Interviewer: The target is dTDP-glucose 4,6-dehydratase from Bacillota, with this sequence: MVRAYHETFGLPVTITRCSNNYGPFHFPEKLIPLTISRVLNDEKVPVYGDGKNIRDWLHVFDHCAAIDLVLHEGVNGEVYNVGGHNERTNLEVVKTIISALGKSEDLIEFVTDRLGHDKRYAIDPTKLEKLGWKPTYTFETGIAQTIDWYLNNKWWWEQISGE

The starting minibinder is: MDFWSLQIPIEFYTDDPGINEVDVRIFHLPPSLGRAFKSGQDVKDFFQDYIRNYVKKLSYEEYRVILELKDENGNLRRKLIFIQKKQ

Co-folded model of the target and the binder:
Amino acid sequence: MVRAYHETFGLPVTITRCSNNYGPFHFPEKLIPLTISRVLNDEKVPVYGDGKNIRDWLHVFDHCAAIDLVLHEGVNGEVYNVGGHNERTNLEVVKTIISALGKSEDLIEFVTDRLGHDKRYAIDPTKLEKLGWKPTYTFETGIAQTIDWYLNNKWWWEQISGE
Amino acid sequence: MDFWSLQIPIEFYTDDPGINEVDVRIFHLPPSLGRAFKSGQDVKDFFQDYIRNYVKKLSYEEYRVILELKDENGNLRRKLIFIQKKQ
Repeated sequence: MVRAYHETFGLPVTITRCSNNYGPFHFPEKLIPLTISRVLNDEKVPVYGDGKNIRDWLHVFDHCAAIDLVLHEGVNGEVYNVGGHNERTNLEVVKTIISALGKSEDLIEFVTDRLGHDKRYAIDPTKLEKLGWKPTYTFETGIAQTIDWYLNNKWWWEQISGE
Repeated sequence: MDFWSLQIPIEFYTDDPGINEVDVRIFHLPPSLGRAFKSGQDVKDFFQDYIRNYVKKLSYEEYRVILELKDENGNLRRKLIFIQKKQ
């Protein structure tokens, strides 16, 4: 057992780091799948605080492309920041989903903010872009794809949520 | 690829749905080591001290850790999801 710990210490490792991920196969308690589910069922969507916290929203397929690139071309021990250039407030994200689903913003319910935020607002992906990576989703195209995925894959919600 | 990979998404575990921040640790493994893991729990046991030491440096108390072991063709061979407490 002691020897196994030494072996993990010596293994080649690279790291990707991003702000918020979104897209297919995300846990249903996360903002985008939660909003889609709540809006489809005409249920209130919780927005913490005033909803003006900003995050860079990175489509999961763009993150997967970054992981694949770093796996093959990354430098051992290096950190690669992955930024989608899609800075949006949580409120903007929620409103976009509501509008895309043809529903009313009356579904928005503001709730008391929570402690424990770790801030990753300023993402500089220059090192990754030097390897040839660039995002292929805009927020508009990424959110449309994501909504369509959840509409056509309700089995995912049933499997994870028990509903 | 002539190696296996272990991808370890580590995300902040919180009830605020607006927090989806993710770090991914990407290990290159010799195929012989990858094949030695017979379950996701074997992977967790082998990497437990690494994961514990990493989350100690972070500011949240709990993290959702996803272990994804992929073979040389990129096929998922082992997966485990667990909550790692900072302590």

All structures and effects on binding here are computed from predicted interfaces, not measured.

What does Y54N do?

Designer: It is strongly disfavored by the calculation. Binder Tyr54, in the second helix, only grazes target Arg17, yet the mutant cannot be placed reliably. That contact hardly explains it; perhaps the ring supports the binder's own fold.

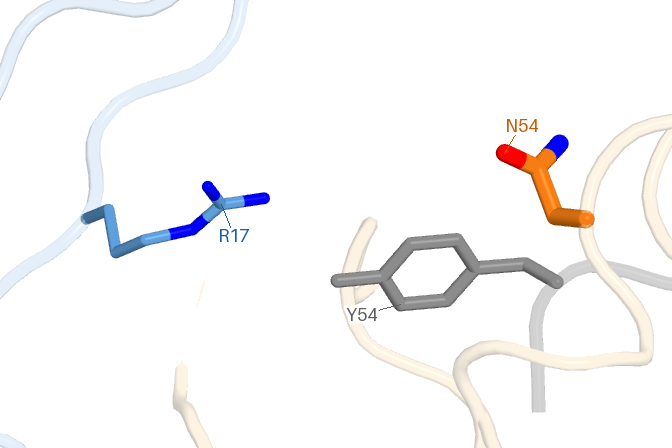
Y54N overlaid on the parent's pose, with the old side chain gray, the new one orange and target Arg17 blue. Each close-up shows one of several predicted models, with close polar atoms joined by dashes; the description keeps to bonds found in a majority of the models.

Interviewer: And I26M?

Designer: It is predicted to be very harmful. Binder Ile26, on the second strand, pairs its backbone with target Thr14 and rests against target Ile67 and Leu71. Methionine leaves the docking uncertain, possibly because a flexible, unbranched side chain suits this strand position less well.

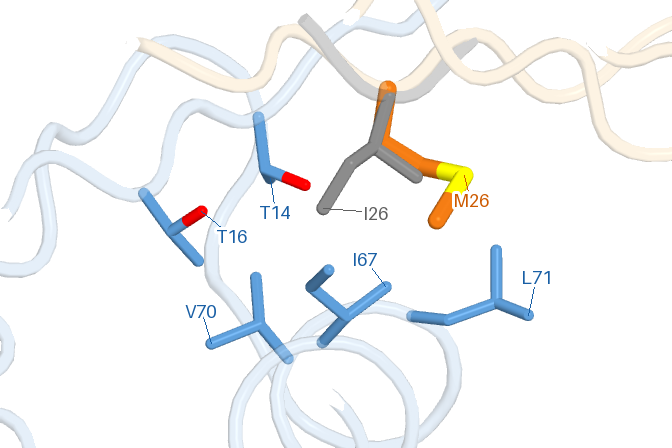
I26M overlaid on the parent's pose near target Thr14, Ile67 and Leu71.

Interviewer: What about F12P?

Designer: The calculation favors it, and it becomes the parent. Both residues at this first-strand position merely brush target Lys30. Binder Asn20 gains packing against target Trp57 while losing a hydrogen bond to target Asn21, so proline may act indirectly, by shaping the following loop.

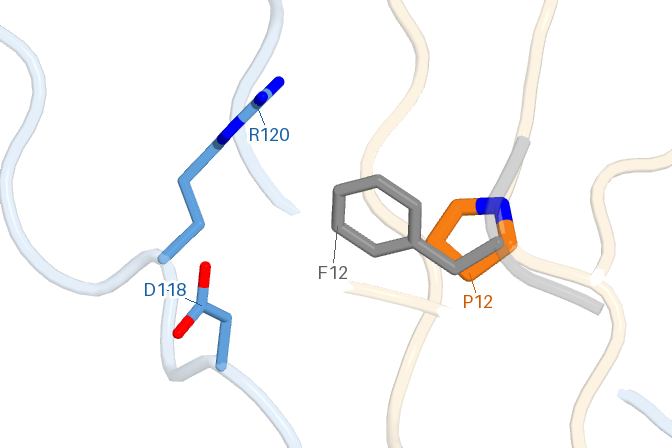
F12P with target Asp118 and Arg120.

Interviewer: How does E11Y+F47H fare?

Designer: The pair is heavily disfavored, with no dependable placement. Binder Glu11 scarcely reaches the target, while binder Phe47, in the second helix, lies against target Thr8 and Leu11. Polar histidine may suit that patch poorly, but either mutation could be responsible.

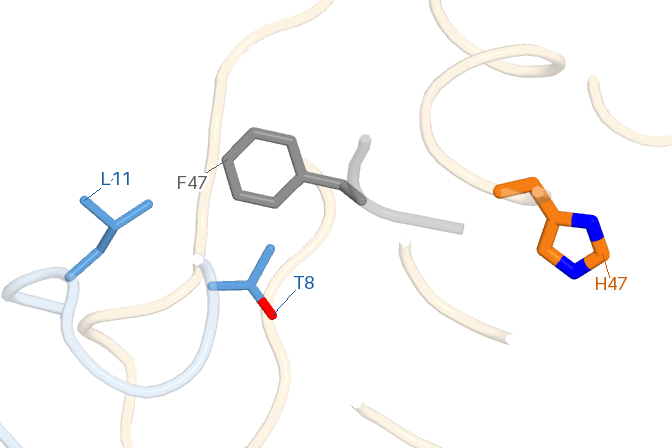
F47H overlaid on the parent's pose beside target Thr8 and Leu11.

Interviewer: And E21D+H28K?

Designer: This mutant is predicted to be helpful, and both mutations carry forward. In the binder's loop, Glu21 touches target Arg120, whereas the shorter Asp21 forms a salt bridge with target Arg55 and a backbone hydrogen bond with target Ser19. Binder Lys28 keeps histidine's contacts with target Pro12 and Leu71. The new loop contacts might explain the gain, but neither mutation is tested alone.

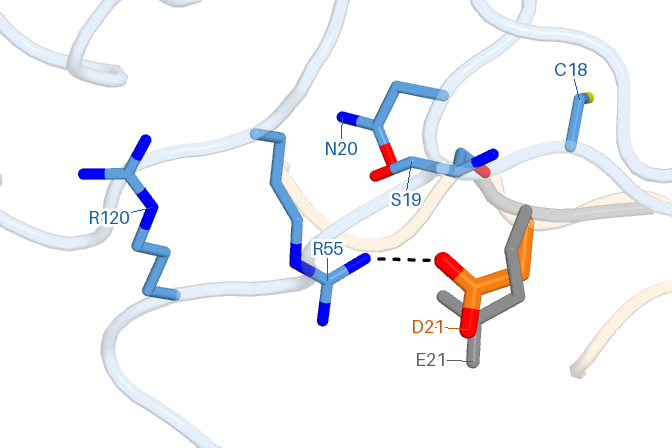
E21D with target Ser19, Arg55 and Arg120.

Interviewer: What happens with S5E+F27W?

Designer: It is strongly disfavored. Binder position 5 still touches target Leu71, and position 27 still meets target Leu11 and Val13, but the backbone bond to target Ser19 disappears, along with some packing on target His63 and Ile67. A charge beside leucine or an oversized ring could be shifting the binder.

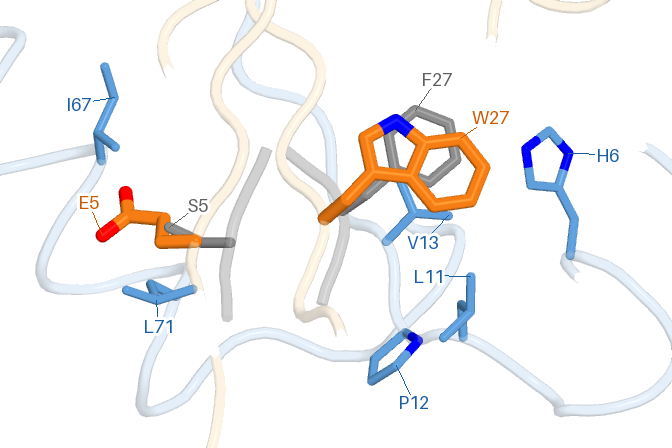
S5E+F27W with target Leu11, Val13 and Leu71.

Interviewer: And I26V+F46K?

Designer: Together they are predicted to be harmless, and the parent stays. The smaller binder Val26 keeps target Leu71 but no longer reaches target Ile67 or Val70. In the binder's second helix, Phe46 makes only glancing contact, whereas Lys46 leans on target Phe9, perhaps offsetting that loss.

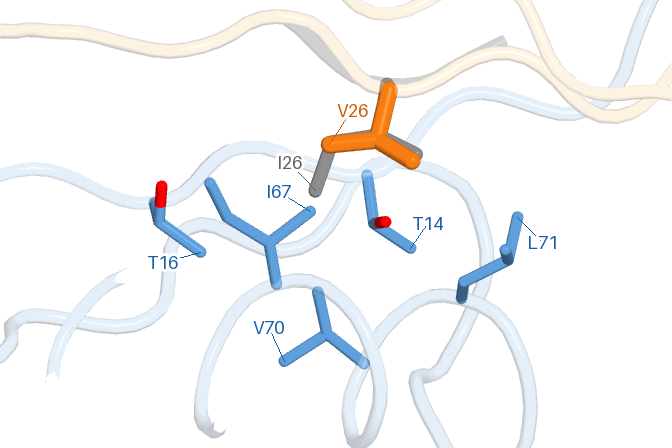
I26V with target Ile67, Val70 and Leu71.

Interviewer: What does V22Y do?

Designer: The calculation disfavors it. On the binder's second strand, either residue pairs with the backbone of target Cys18 and touches target Asn21 and His63. The contacts don't explain the decline, though the site may prefer something compact.

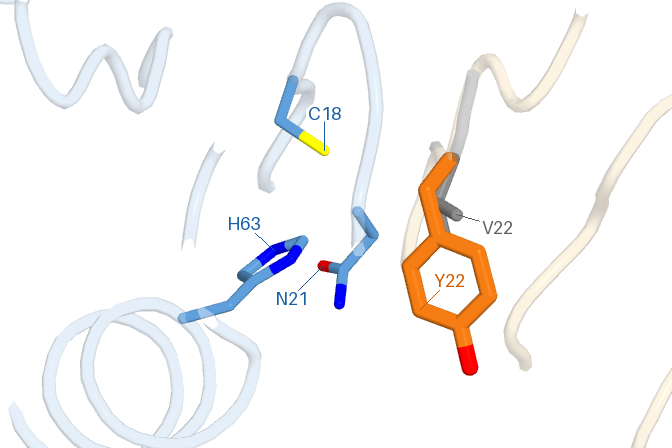
V22Y with target Cys18, Asn21 and His63.

Interviewer: How about E11I+V24F?

Designer: That is predicted to be very harmful. Binder position 11 stays peripheral. Binder Val24 touches target Ile67, and phenylalanine adds packing on target Thr16 and His63, but binder Gln7 and Ile26 lose contacts with the same target helix. The ring may wedge its neighbors away, although its effect is not isolated.

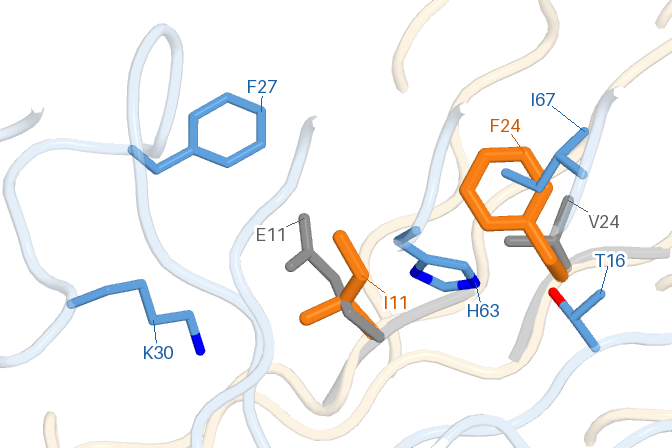
E11I+V24F with target Thr16, Lys30, His63 and Ile67.

Interviewer: And I26M+N53M?

Designer: It is heavily disfavored, and no trustworthy complex emerges. Binder Asn53, in the second helix, has no consistent target contact, while binder Ile26 nestles against target Ile67, Val70 and Leu71. Given its earlier result alone, I26M is the likelier cause.

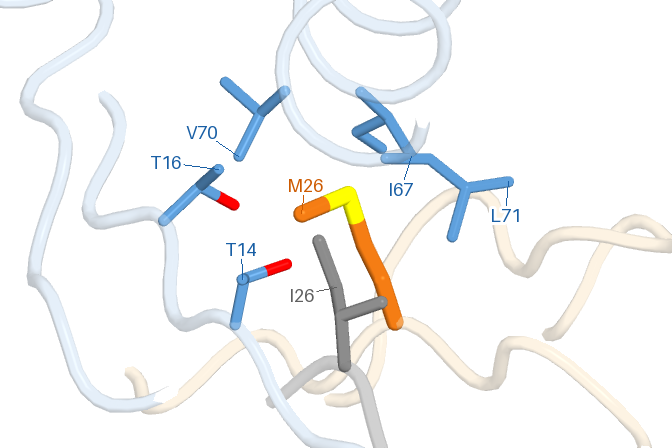
I26M overlaid on the parent's pose near target Ile67, Val70 and Leu71.

Interviewer: What about I26V alone?

Designer: It is predicted to be harmful. Valine preserves the backbone bond to target Thr14 but, being one carbon smaller, gives up target Ile67 and Val70. This suggests that F46K compensates in the earlier pair, and that isoleucine fills this hydrophobic patch better.

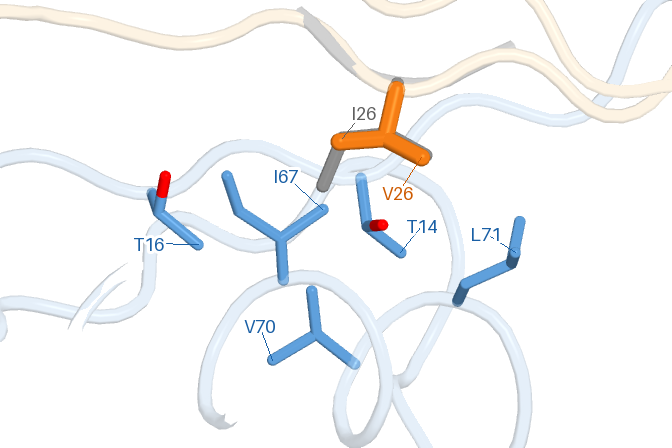
I26V with target Thr14, Ile67, Val70 and Leu71.

Interviewer: And F27D?

Designer: The calculation strongly disfavors it. Binder Phe27, on the second strand, covers target Leu11 and Val13, and with aspartate the binder's position becomes uncertain. A carboxylate there would probably shed water without finding a polar partner.

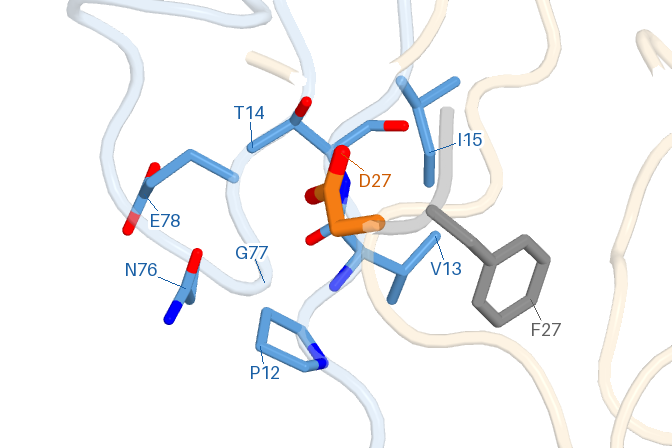
F27D overlaid on the parent's pose near target Pro12, Val13 and Ile15.

Interviewer: What does D23E do?

Designer: It is predicted to be harmless, but is not kept. Binder Asp23 lies against target Arg17, and the longer glutamate adds a salt bridge to it. Aspartate makes that bridge in the starting design too, so either acid seems adequate.

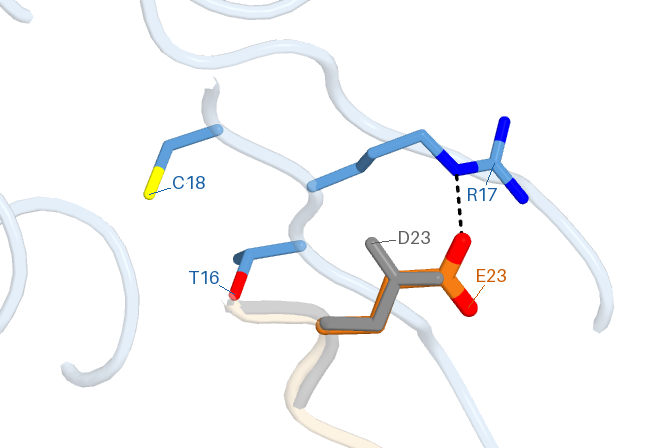
D23E with target Thr16, Arg17 and Cys18.

Interviewer: How about R25V?

Designer: It is favored by the calculation and becomes the parent. Both side chains touch target Ile15, but valine suits a strand and offers a nonpolar surface without placing positive charge near target Arg17, which may explain the gain. Binder Tyr54 now also reaches target Ile15, and binder Phe3 meets target His72, although binder Ile26 loses target Val70.

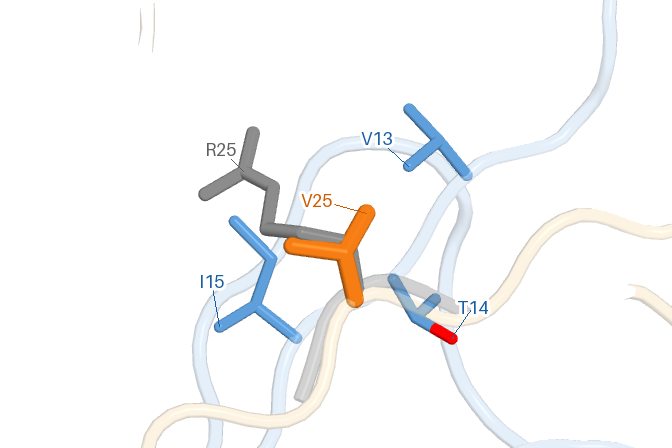
R25V with target Val13, Thr14 and Ile15.

Interviewer: And D21P?

Designer: The calculation is indifferent, so aspartate stays. Proline has neither an amide hydrogen nor a charge, and it forfeits the bonds to target Ser19 and Arg55. It settles against target Asp118 and Arg120 instead, apparently an even trade.

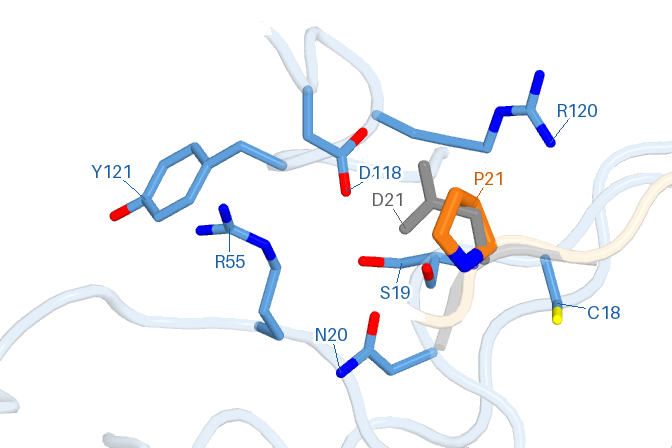
D21P with target Ser19, Arg55, Asp118 and Arg120.

Interviewer: What happens with N20S?

Designer: It is predicted to be neutral, leaving the parent unchanged. In the binder's loop, serine loses asparagine's packing on target Asn20, Lys30 and Trp57. It keeps the backbone bonds and adds side-chain hydrogen bonds to target Asn20 and Asn21, which may make up the difference.

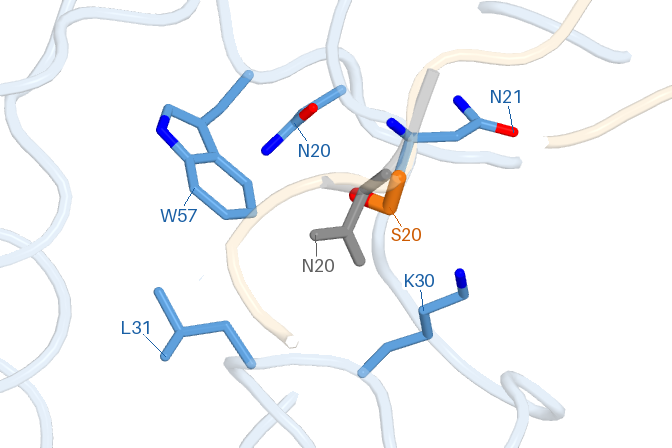
N20S with target Asn20, Asn21, Lys30 and Trp57.

Interviewer: Which design comes out best overall?

Designer: The one carrying F12P+E21D+R25V+H28K, which is strongly favored over the start and has a confidently predicted interface: MDFWSLQIPIEPYTDDPGINDVDVVIFKLPPSLGRAFKSGQDVKDFFQDYIRNYVKKLSYEEYRVILELKDENGNLRRKLIFIQKKQ

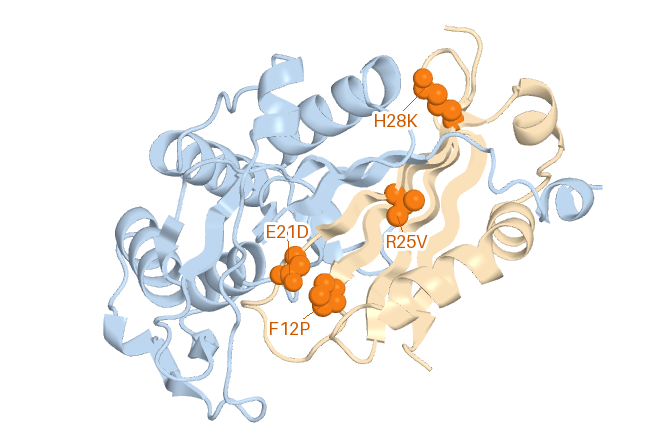
The final complex, with the target pale blue, the binder pale orange and side chains that differ from the start as orange spheres.

Interviewer: What does this target want from a binder?

Designer: The predictions favor a strand whose positions 22, 24, 26 and 28 pair with the backbone of target Cys18, Thr16, Thr14 and Pro12. Its preferred side chains are mostly compact and hydrophobic: valines at 22 and 24, valine at 25 against target Ile15, and isoleucine at 26 against target Ile67 and Leu71. Phenylalanine at 27 covers target Leu11 and Val13, and either acid at 23 can meet target Arg17.

Ahead of that strand, proline is favored at binder position 12, and binder Pro17 sits against target Leu31, Leu34 and Tyr48. Binder positions 20 and 21 tolerate serine and proline respectively.

The predictions argue against aspartate at binder position 27, methionine or uncompensated valine at 26, tyrosine at 22 and asparagine at 54. Larger rings at 24 and 27 and histidine at 47 also look risky, though they appear only in double mutants.